User: A lone phenylalanine stands out on an alanine-rich helix of my target, polyphosphate glucokinase from Actinomycetota. How does this 72-residue minibinder sit against it?

Target: MLNDADAAGVAEVAFGAARGVKGTVIVLTLGTGIGSAVFTDGHLLTNTELGHLELDGHEAEKRASTKAKDDHELSWSHWARRVQKYLHHLEMLFSPELFVLGGGVSRKAEKFLPLIEGVRAEIVPAQLQNNAGIVGAGMAAAAAADDAG

Starting binder: SPREVRERAERELDVANDAIMAHIYRNAAYFRDGSGTPERKRRIEEMMERLHVRQQKAFKAFIAAEKAEANQ

Modelled complex:
């Protein structure tokens, strides 16, 4: 079984922002928490939970998720600095070639990506609509039934 | 109308993206750790390519329709 963050990452590696990227790619889904999927040369390292990484005594998803931004009424610049700090920590641990940022907030990437500084890896928004994943679970069940029939 | 054309193109793009996700979930073992017979793996990857072609076609149609609507 594949969790939603890993499935979103597989899609981005196969068809999206991470297609053809060699080295380490980290796909982060920013929402209520922070989902993570890590790839090396296109191969998934399953079940990572990088949202639980501790920053300044707090879990990263409590500080840098979209929910955190909304709950604390953070400006784009304040939130971008929290995201920047998180990405710096991940770079120290994984040395990725690419970060892919997904979740609904990625549709507003122009509001915050330019504000992130000092991150060596390239940072891009997810290309596939991850919000459709909820609908996709229902469609997957229907499609499987048709194929089996 | 241009709005109706764009809406139809958007729905087809959503369907194409959902088909990709459905295929990934259906074949989770393969995508997790490469499980499967050589023939099954080949079929999974062939379907991935067909889904990619469909998604790219739908995306291009949506972008064209969005542009046409904006010019109204």
């Amino acid at each position: 079984m594949l969790n939603d963050a890993d499935a979103a990452g597989v899609a981005e590696v196969a068809f999206g922002a991470a297609r053809g990227v060699k080295g380490t790619v980290i796909v982060l889904t920013l929402g209520t928490g922070i989902g993570s999927a890590v790839f090396t040369d296109g191969h998934l390292l399953t079940n990572t939970e990088l949202g639980h990484l501790e920053l300044d005594g707090h879990e990263a998803e409590k500080r840098a998720s979209t929910k955190a931004k909304d709950d604390h009424e953070l400006s784009w610049s304040h939130w971008a600095r929290r995201v920047q700090k998180y990405l710096h920590h991940l770079e120290m641990l994984f040395s990725p070639e690419l970060f892919v940022l997904g979740g609904g907030v990625s549709r507003k990437a122009e509001k915050f990506l330019p504000l992130i500084e000092g991150v060596r890896a390239e940072i891009v928004p997810a290309q596939l609509q991850n919000n459709a994943g909820i609908v996709g679970a229902g469609m997957a069940a229907a499609a499987a039934a048709d194929d089996a029939g | 109308s241009p709005r109706e054309v764009r809406e139809r193109a958007e729905r087809e793009l959503d369907v194409a993206n959902d088909a990709i996700m459905a295929h990934i979930y259906r074949n989770a073992a393969y995508f997790r750790d490469g499980s499967g017979t050589p023939e099954r793996k080949r079929r999974i990857e062939e379907m991935m390519e067909r889904l990619h072609v469909r998604q790219q076609k739908a995306f291009k149609a949506f972008i064209a329709a969005e542009k046409a609507e904006a010019n109204q």

Reply: All structures and outcomes here come from computer predictions of the interface, not from measurements. That phenylalanine, target Phe15, meets binder Ile20, Met48 and His52. Nearby, binder Ile24 covers target Ala7, Val10 and Ala11. This design is the initial running best.

User: Does changing binder isoleucine 20 to valine tend to improve or spoil binding?

Reply: It is predicted to spoil it badly. Ile20, on the binder's first helix, rests against target Phe15, whereas the valine design has no reliable placement. Valine is one carbon smaller, and this starting interface may have too little other support to absorb the loss.

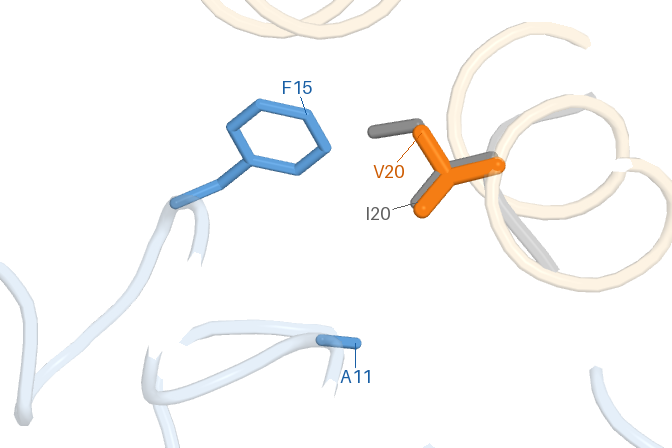
Isoleucine 20 to valine, overlaid on the earlier pose, with the old side chain gray, the new one orange and target Ala11 and Phe15 blue. The close-ups each come from a single predicted structure, whose polar contacts are dashed; the text follows the consensus of the predictions, so the two can differ.

User: State whether leucine 13 to tyrosine is favourable or unfavourable.

Reply: Neither; it looks neutral in the prediction. Leu13, on the first helix, has no lasting contact with the target. The binder shifts, but tyrosine only grazes target Gln127, so leucine stays.

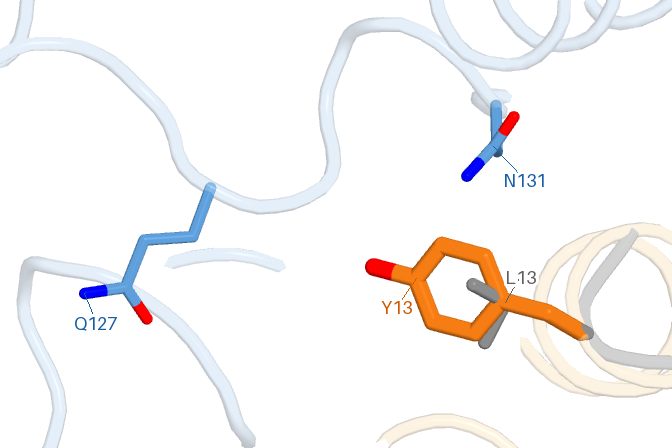
Leucine 13 to tyrosine near target Gln127 and Asn131, with the old binder overlaid on the new pose.

User: Quick check on tyrosine 25 to asparagine: gain, loss, or wash?

Reply: A large predicted loss. From the first helix, Tyr25 hydrogen-bonds to target Asp4 and lies against Ala7. With asparagine, the binder's position becomes uncertain, probably because the short amide lacks both the reach and the ring surface.

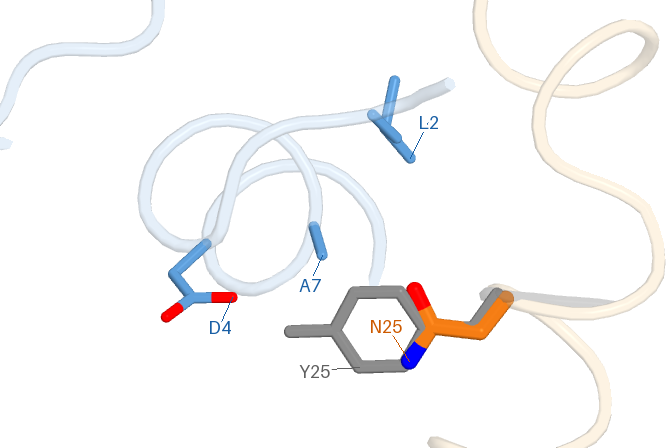
Tyrosine 25 to asparagine, overlaid on the earlier pose, near target Leu2, Asp4 and Ala7.

User: Would asparagine 17 to serine improve binding or spoil it?

Reply: It is expected to spoil it severely. Asn17, on the first helix, only brushes target Leu128, yet the serine design finds no dependable pose. That faint contact doesn't explain so large an effect.

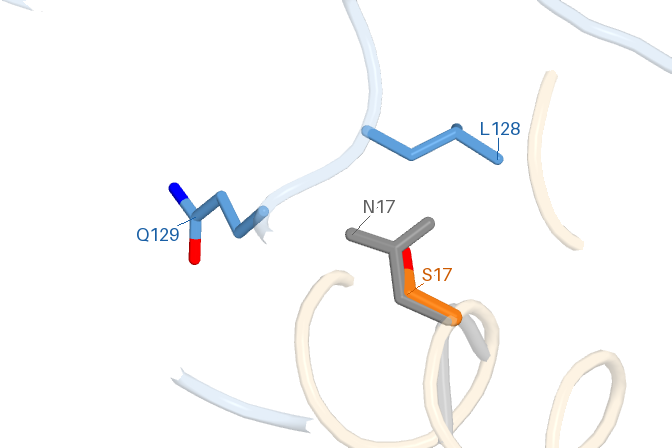
Asparagine 17 to serine, overlaid on the earlier pose, near target Leu128 and Gln129.

User: Is arginine 32 to glycine favourable or unfavourable?

Reply: Strongly unfavourable, as modelled. Arg32, on the second helix, leans on target loop residue Thr46, and with glycine no convincing complex emerges. Glycine removes the side chain and may also loosen the helix.

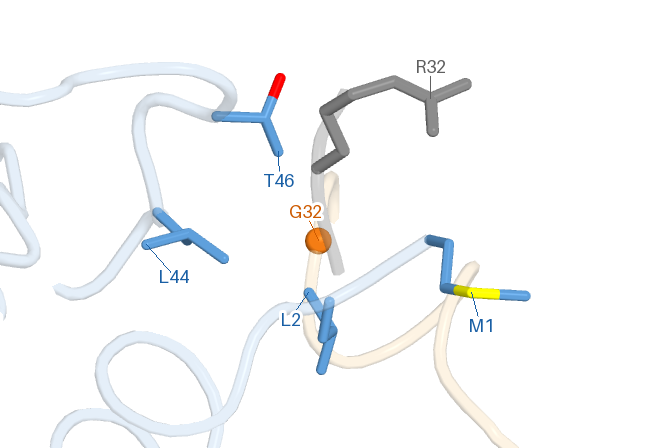
Arginine 32 to glycine near target Met1, Leu2, Leu44 and Thr46.

User: Valine 15 to serine on the binder: gain, loss, or wash?

Reply: A computed wash. The pose moves, but neither side chain at this first-helix position steadily touches the target, which likely explains the indifference. Valine stays.

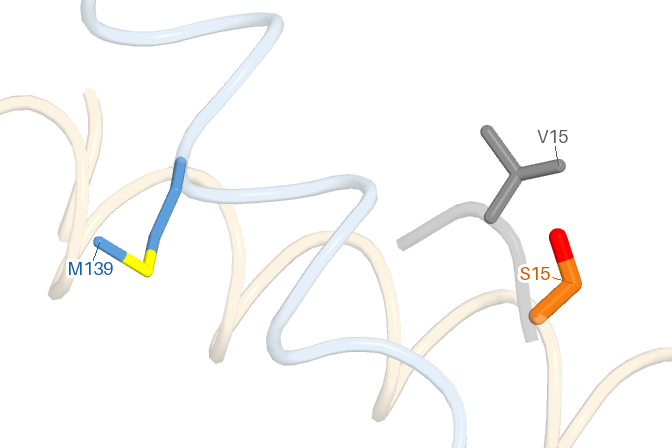
Binder valine 15 to serine, shown with target Met139.

User: Does arginine 32 to leucine tend to help or harm binding?

Reply: It is predicted to harm it. Arginine's contact with target Thr46 gives way to an uncertain pose. Leucine suits helices, so this and the glycine result suggest that arginine's length or polar tip matters.

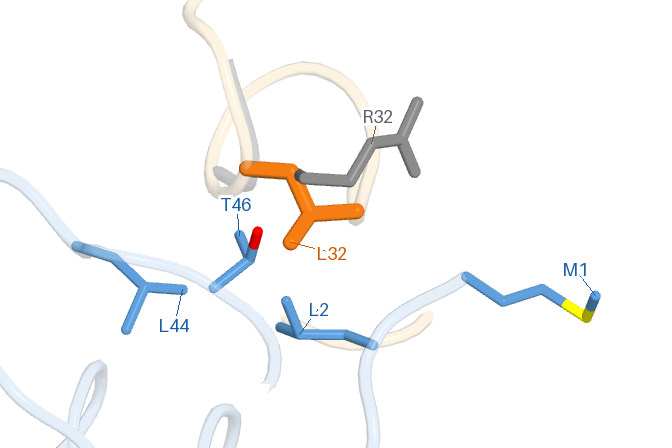
Arginine 32 to leucine, overlaid on the earlier pose, near target Met1, Leu2, Leu44 and Thr46.

User: State whether methionine 48 to lysine is favourable or unfavourable.

Reply: Strongly favourable in the prediction, and this design becomes the running best. Met48, on the third helix, touches target Phe15; lysine lies along both Ala14 and Phe15. As the binder shifts, its Ile24 reaches Phe15 and its Glu49 forms a salt bridge with target Arg19, though His52 stops packing against Phe15. Lysine's carbon chain plausibly preserves the greasy contact, and the repositioning may supply much of the benefit.

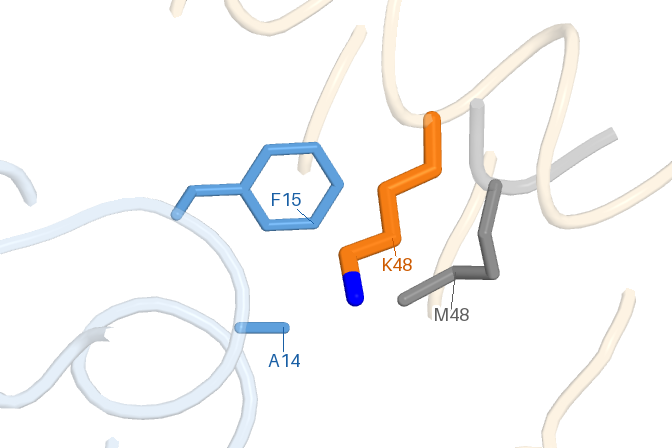
Methionine 48 to lysine beside target Ala14 and Phe15.

User: Quick check on arginine 26 to glutamate: gain, loss, or wash?

Reply: A predicted wash. Arg26, on the first helix, skims target Ala140 and Ala143, while glutamate makes no stable contact. Those light touches seem dispensable, and the running best is unchanged.

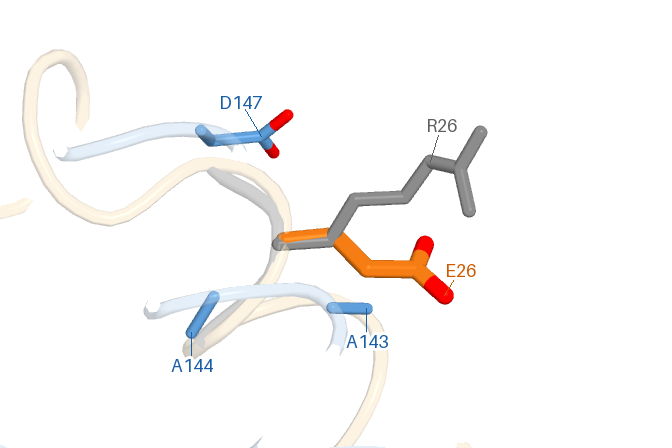
Arginine 26 to glutamate near target Ala143, Ala144 and Asp147.

User: Would isoleucine 20 to methionine improve or spoil binding?

Reply: It is expected to spoil it greatly. Ile20 now nestles against target Phe15 and Leu128, and the methionine design cannot be placed with confidence. A longer, flexible chain may fit there less well than a compact, branched one.

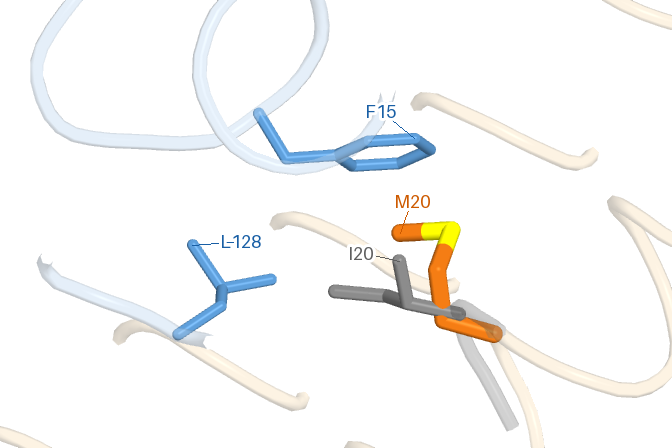
Isoleucine 20 to methionine, overlaid on the earlier pose, beside target Phe15 and Leu128.

User: Is glutamine 55 to phenylalanine favourable or unfavourable?

Reply: Favourable, as computed, and it joins Lys48 in the running best. Gln55, on the third helix, hardly reaches target Gln127 and Leu128, whereas phenylalanine settles against both, probably because its broad ring covers that loop better. The pose adjusts: binder Leu51 meets target Phe15, and binder Asn17 and Gln56 hydrogen-bond to the backbones of target Leu128 and Phe15, respectively.

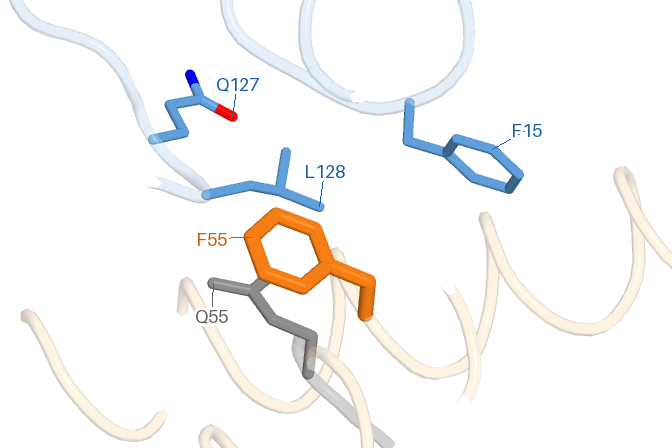
Glutamine 55 to phenylalanine beside target Phe15, Gln127 and Leu128.

User: Arginine 26 to glutamate on this running best: gain, loss, or wash?

Reply: A wash in the prediction. Arginine here just grazes target Asp147; with glutamate the pose shifts and the position has no regular partner. Even reversing the charge matters little, and arginine stays.

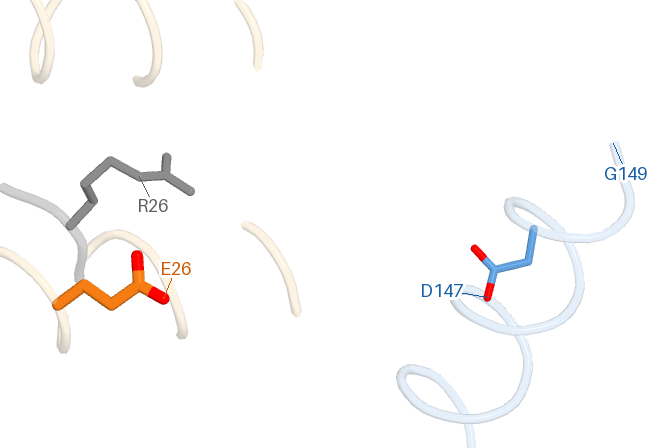
Arginine 26 to glutamate near target Asp147 and Gly149.

User: Does leucine 13 to tyrosine tend to improve or spoil binding in this design?

Reply: It is predicted to improve it, and is carried forward. Leucine has no steady partner, but tyrosine hydrogen-bonds to the backbone of target Gln127. In the shifted pose, binder Asn17 moves its backbone bond from target Leu128 to Gln129, and target Asn130 gains packing from binder Met21 and a hydrogen bond from Tyr25. Binder Ala28 loses target Met1. Since this edit is neutral in the starting design, the intervening edits may bring the loop within tyrosine's reach.

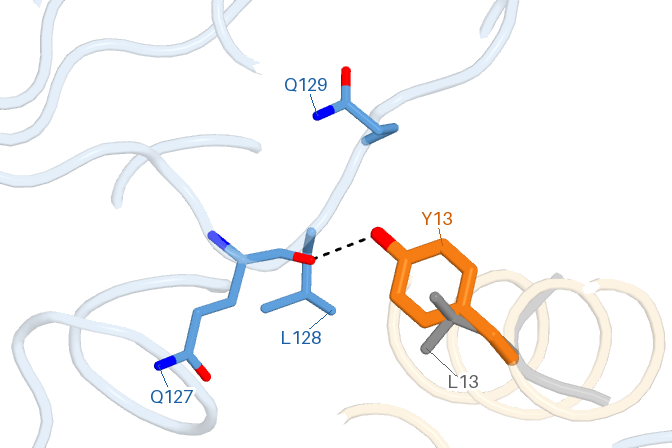
Leucine 13 to tyrosine near target Gln127, Leu128 and Gln129, with the old binder overlaid on the new pose.

User: State whether asparagine 17 to methionine is favourable or unfavourable.

Reply: Unfavourable, as modelled. Methionine still lies against target Leu128 and Gln129 but loses the bond to the Gln129 backbone, and binder Met21 and Tyr25 let go of target Asn130. A new salt bridge from binder Glu66 to target Arg107 does not compensate. Together with the serine result, this suggests that the position suits an amide of asparagine's size.

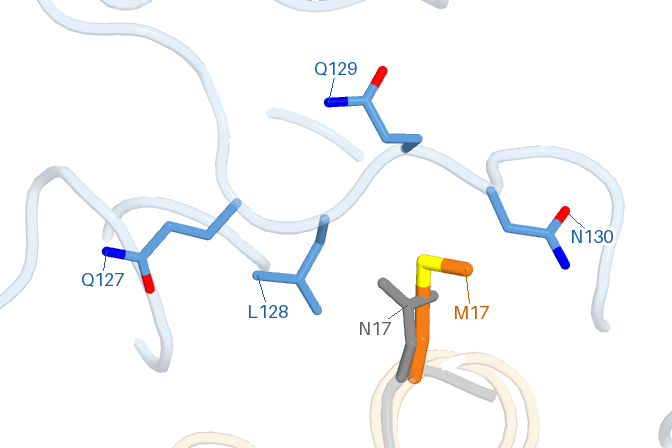
Asparagine 17 to methionine beside target Gln127, Leu128, Gln129 and Asn130.

User: Isoleucine 20 to tyrosine: gain, loss, or wash?

Reply: A heavy predicted loss. Isoleucine fits against target Phe15 and Leu128, while tyrosine leaves no trustworthy pose. Its ring is probably too bulky for the space.

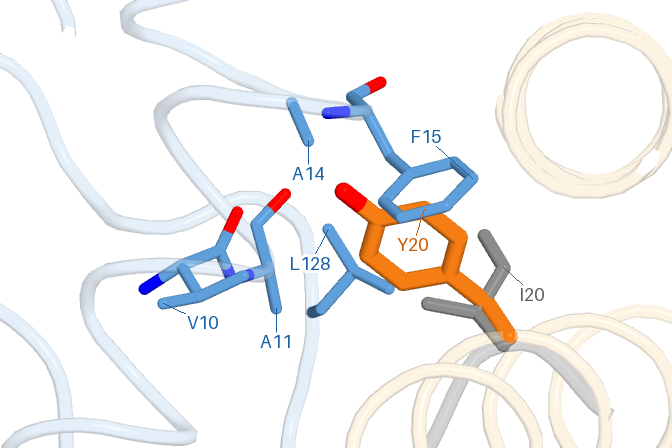
Isoleucine 20 to tyrosine, overlaid on the earlier pose, near target Ala11, Ala14, Phe15 and Leu128.

User: Would isoleucine 20 to valine improve or spoil binding in the running best?

Reply: It seems to do neither in the prediction, so isoleucine stays. Valine keeps the contacts with target Phe15 and Leu128. The pose shifts, binder Tyr25 loses its bond to target Asn130, and binder Glu66 pairs with target Arg107. This broader interface may tolerate a trim that the starting design cannot.

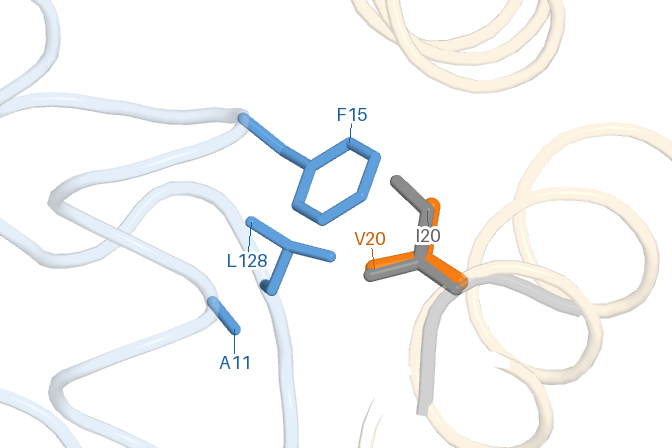
Isoleucine 20 to valine near target Ala11, Phe15 and Leu128, with the old binder overlaid on the new pose.

User: Which design is best overall?

Reply: The one combining methionine 48 to lysine, glutamine 55 to phenylalanine and leucine 13 to tyrosine. It is predicted to be far better than the start, with a confidently modelled interface.

Final binder: SPREVRERAEREYDVANDAIMAHIYRNAAYFRDGSGTPERKRRIEEMKERLHVRFQKAFKAFIAAEKAEANQ

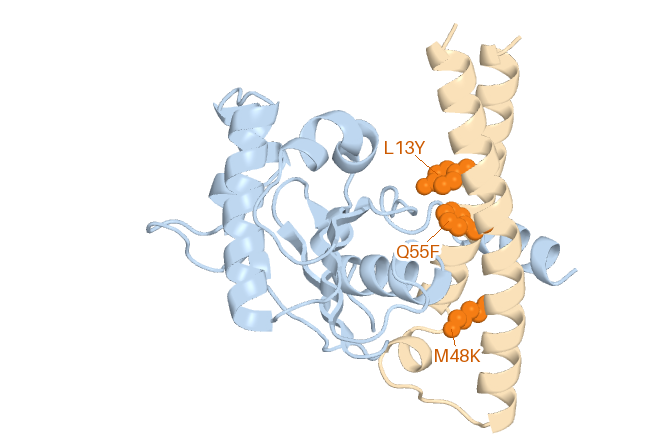
The final complex, with the target pale blue, the binder pale orange and side chains that differ from the start as orange spheres.

User: What does this target want from a binder?

Reply: The predictions favour nonpolar cover around target Phe15, supplied by binder Ile20, Ile24, Leu51 and the stem of Lys48, with Glu49 pairing with target Arg19 nearby. Along the target loop from Gln127 to Asn130, they favour phenylalanine at binder position 55 and backbone hydrogen bonds from Asn17 and Tyr13, though Tyr13 helps only in the more developed interface. They also favour keeping binder Tyr25 against target Asp4, and Arg32 against target Met1, Leu2 and Thr46.

They disfavour methionine or tyrosine at binder position 20, where even valine depends on context, as well as serine or methionine at 17, asparagine at 25, and glycine or leucine at 32. The edits at binder positions 15 and 26 make little predicted difference.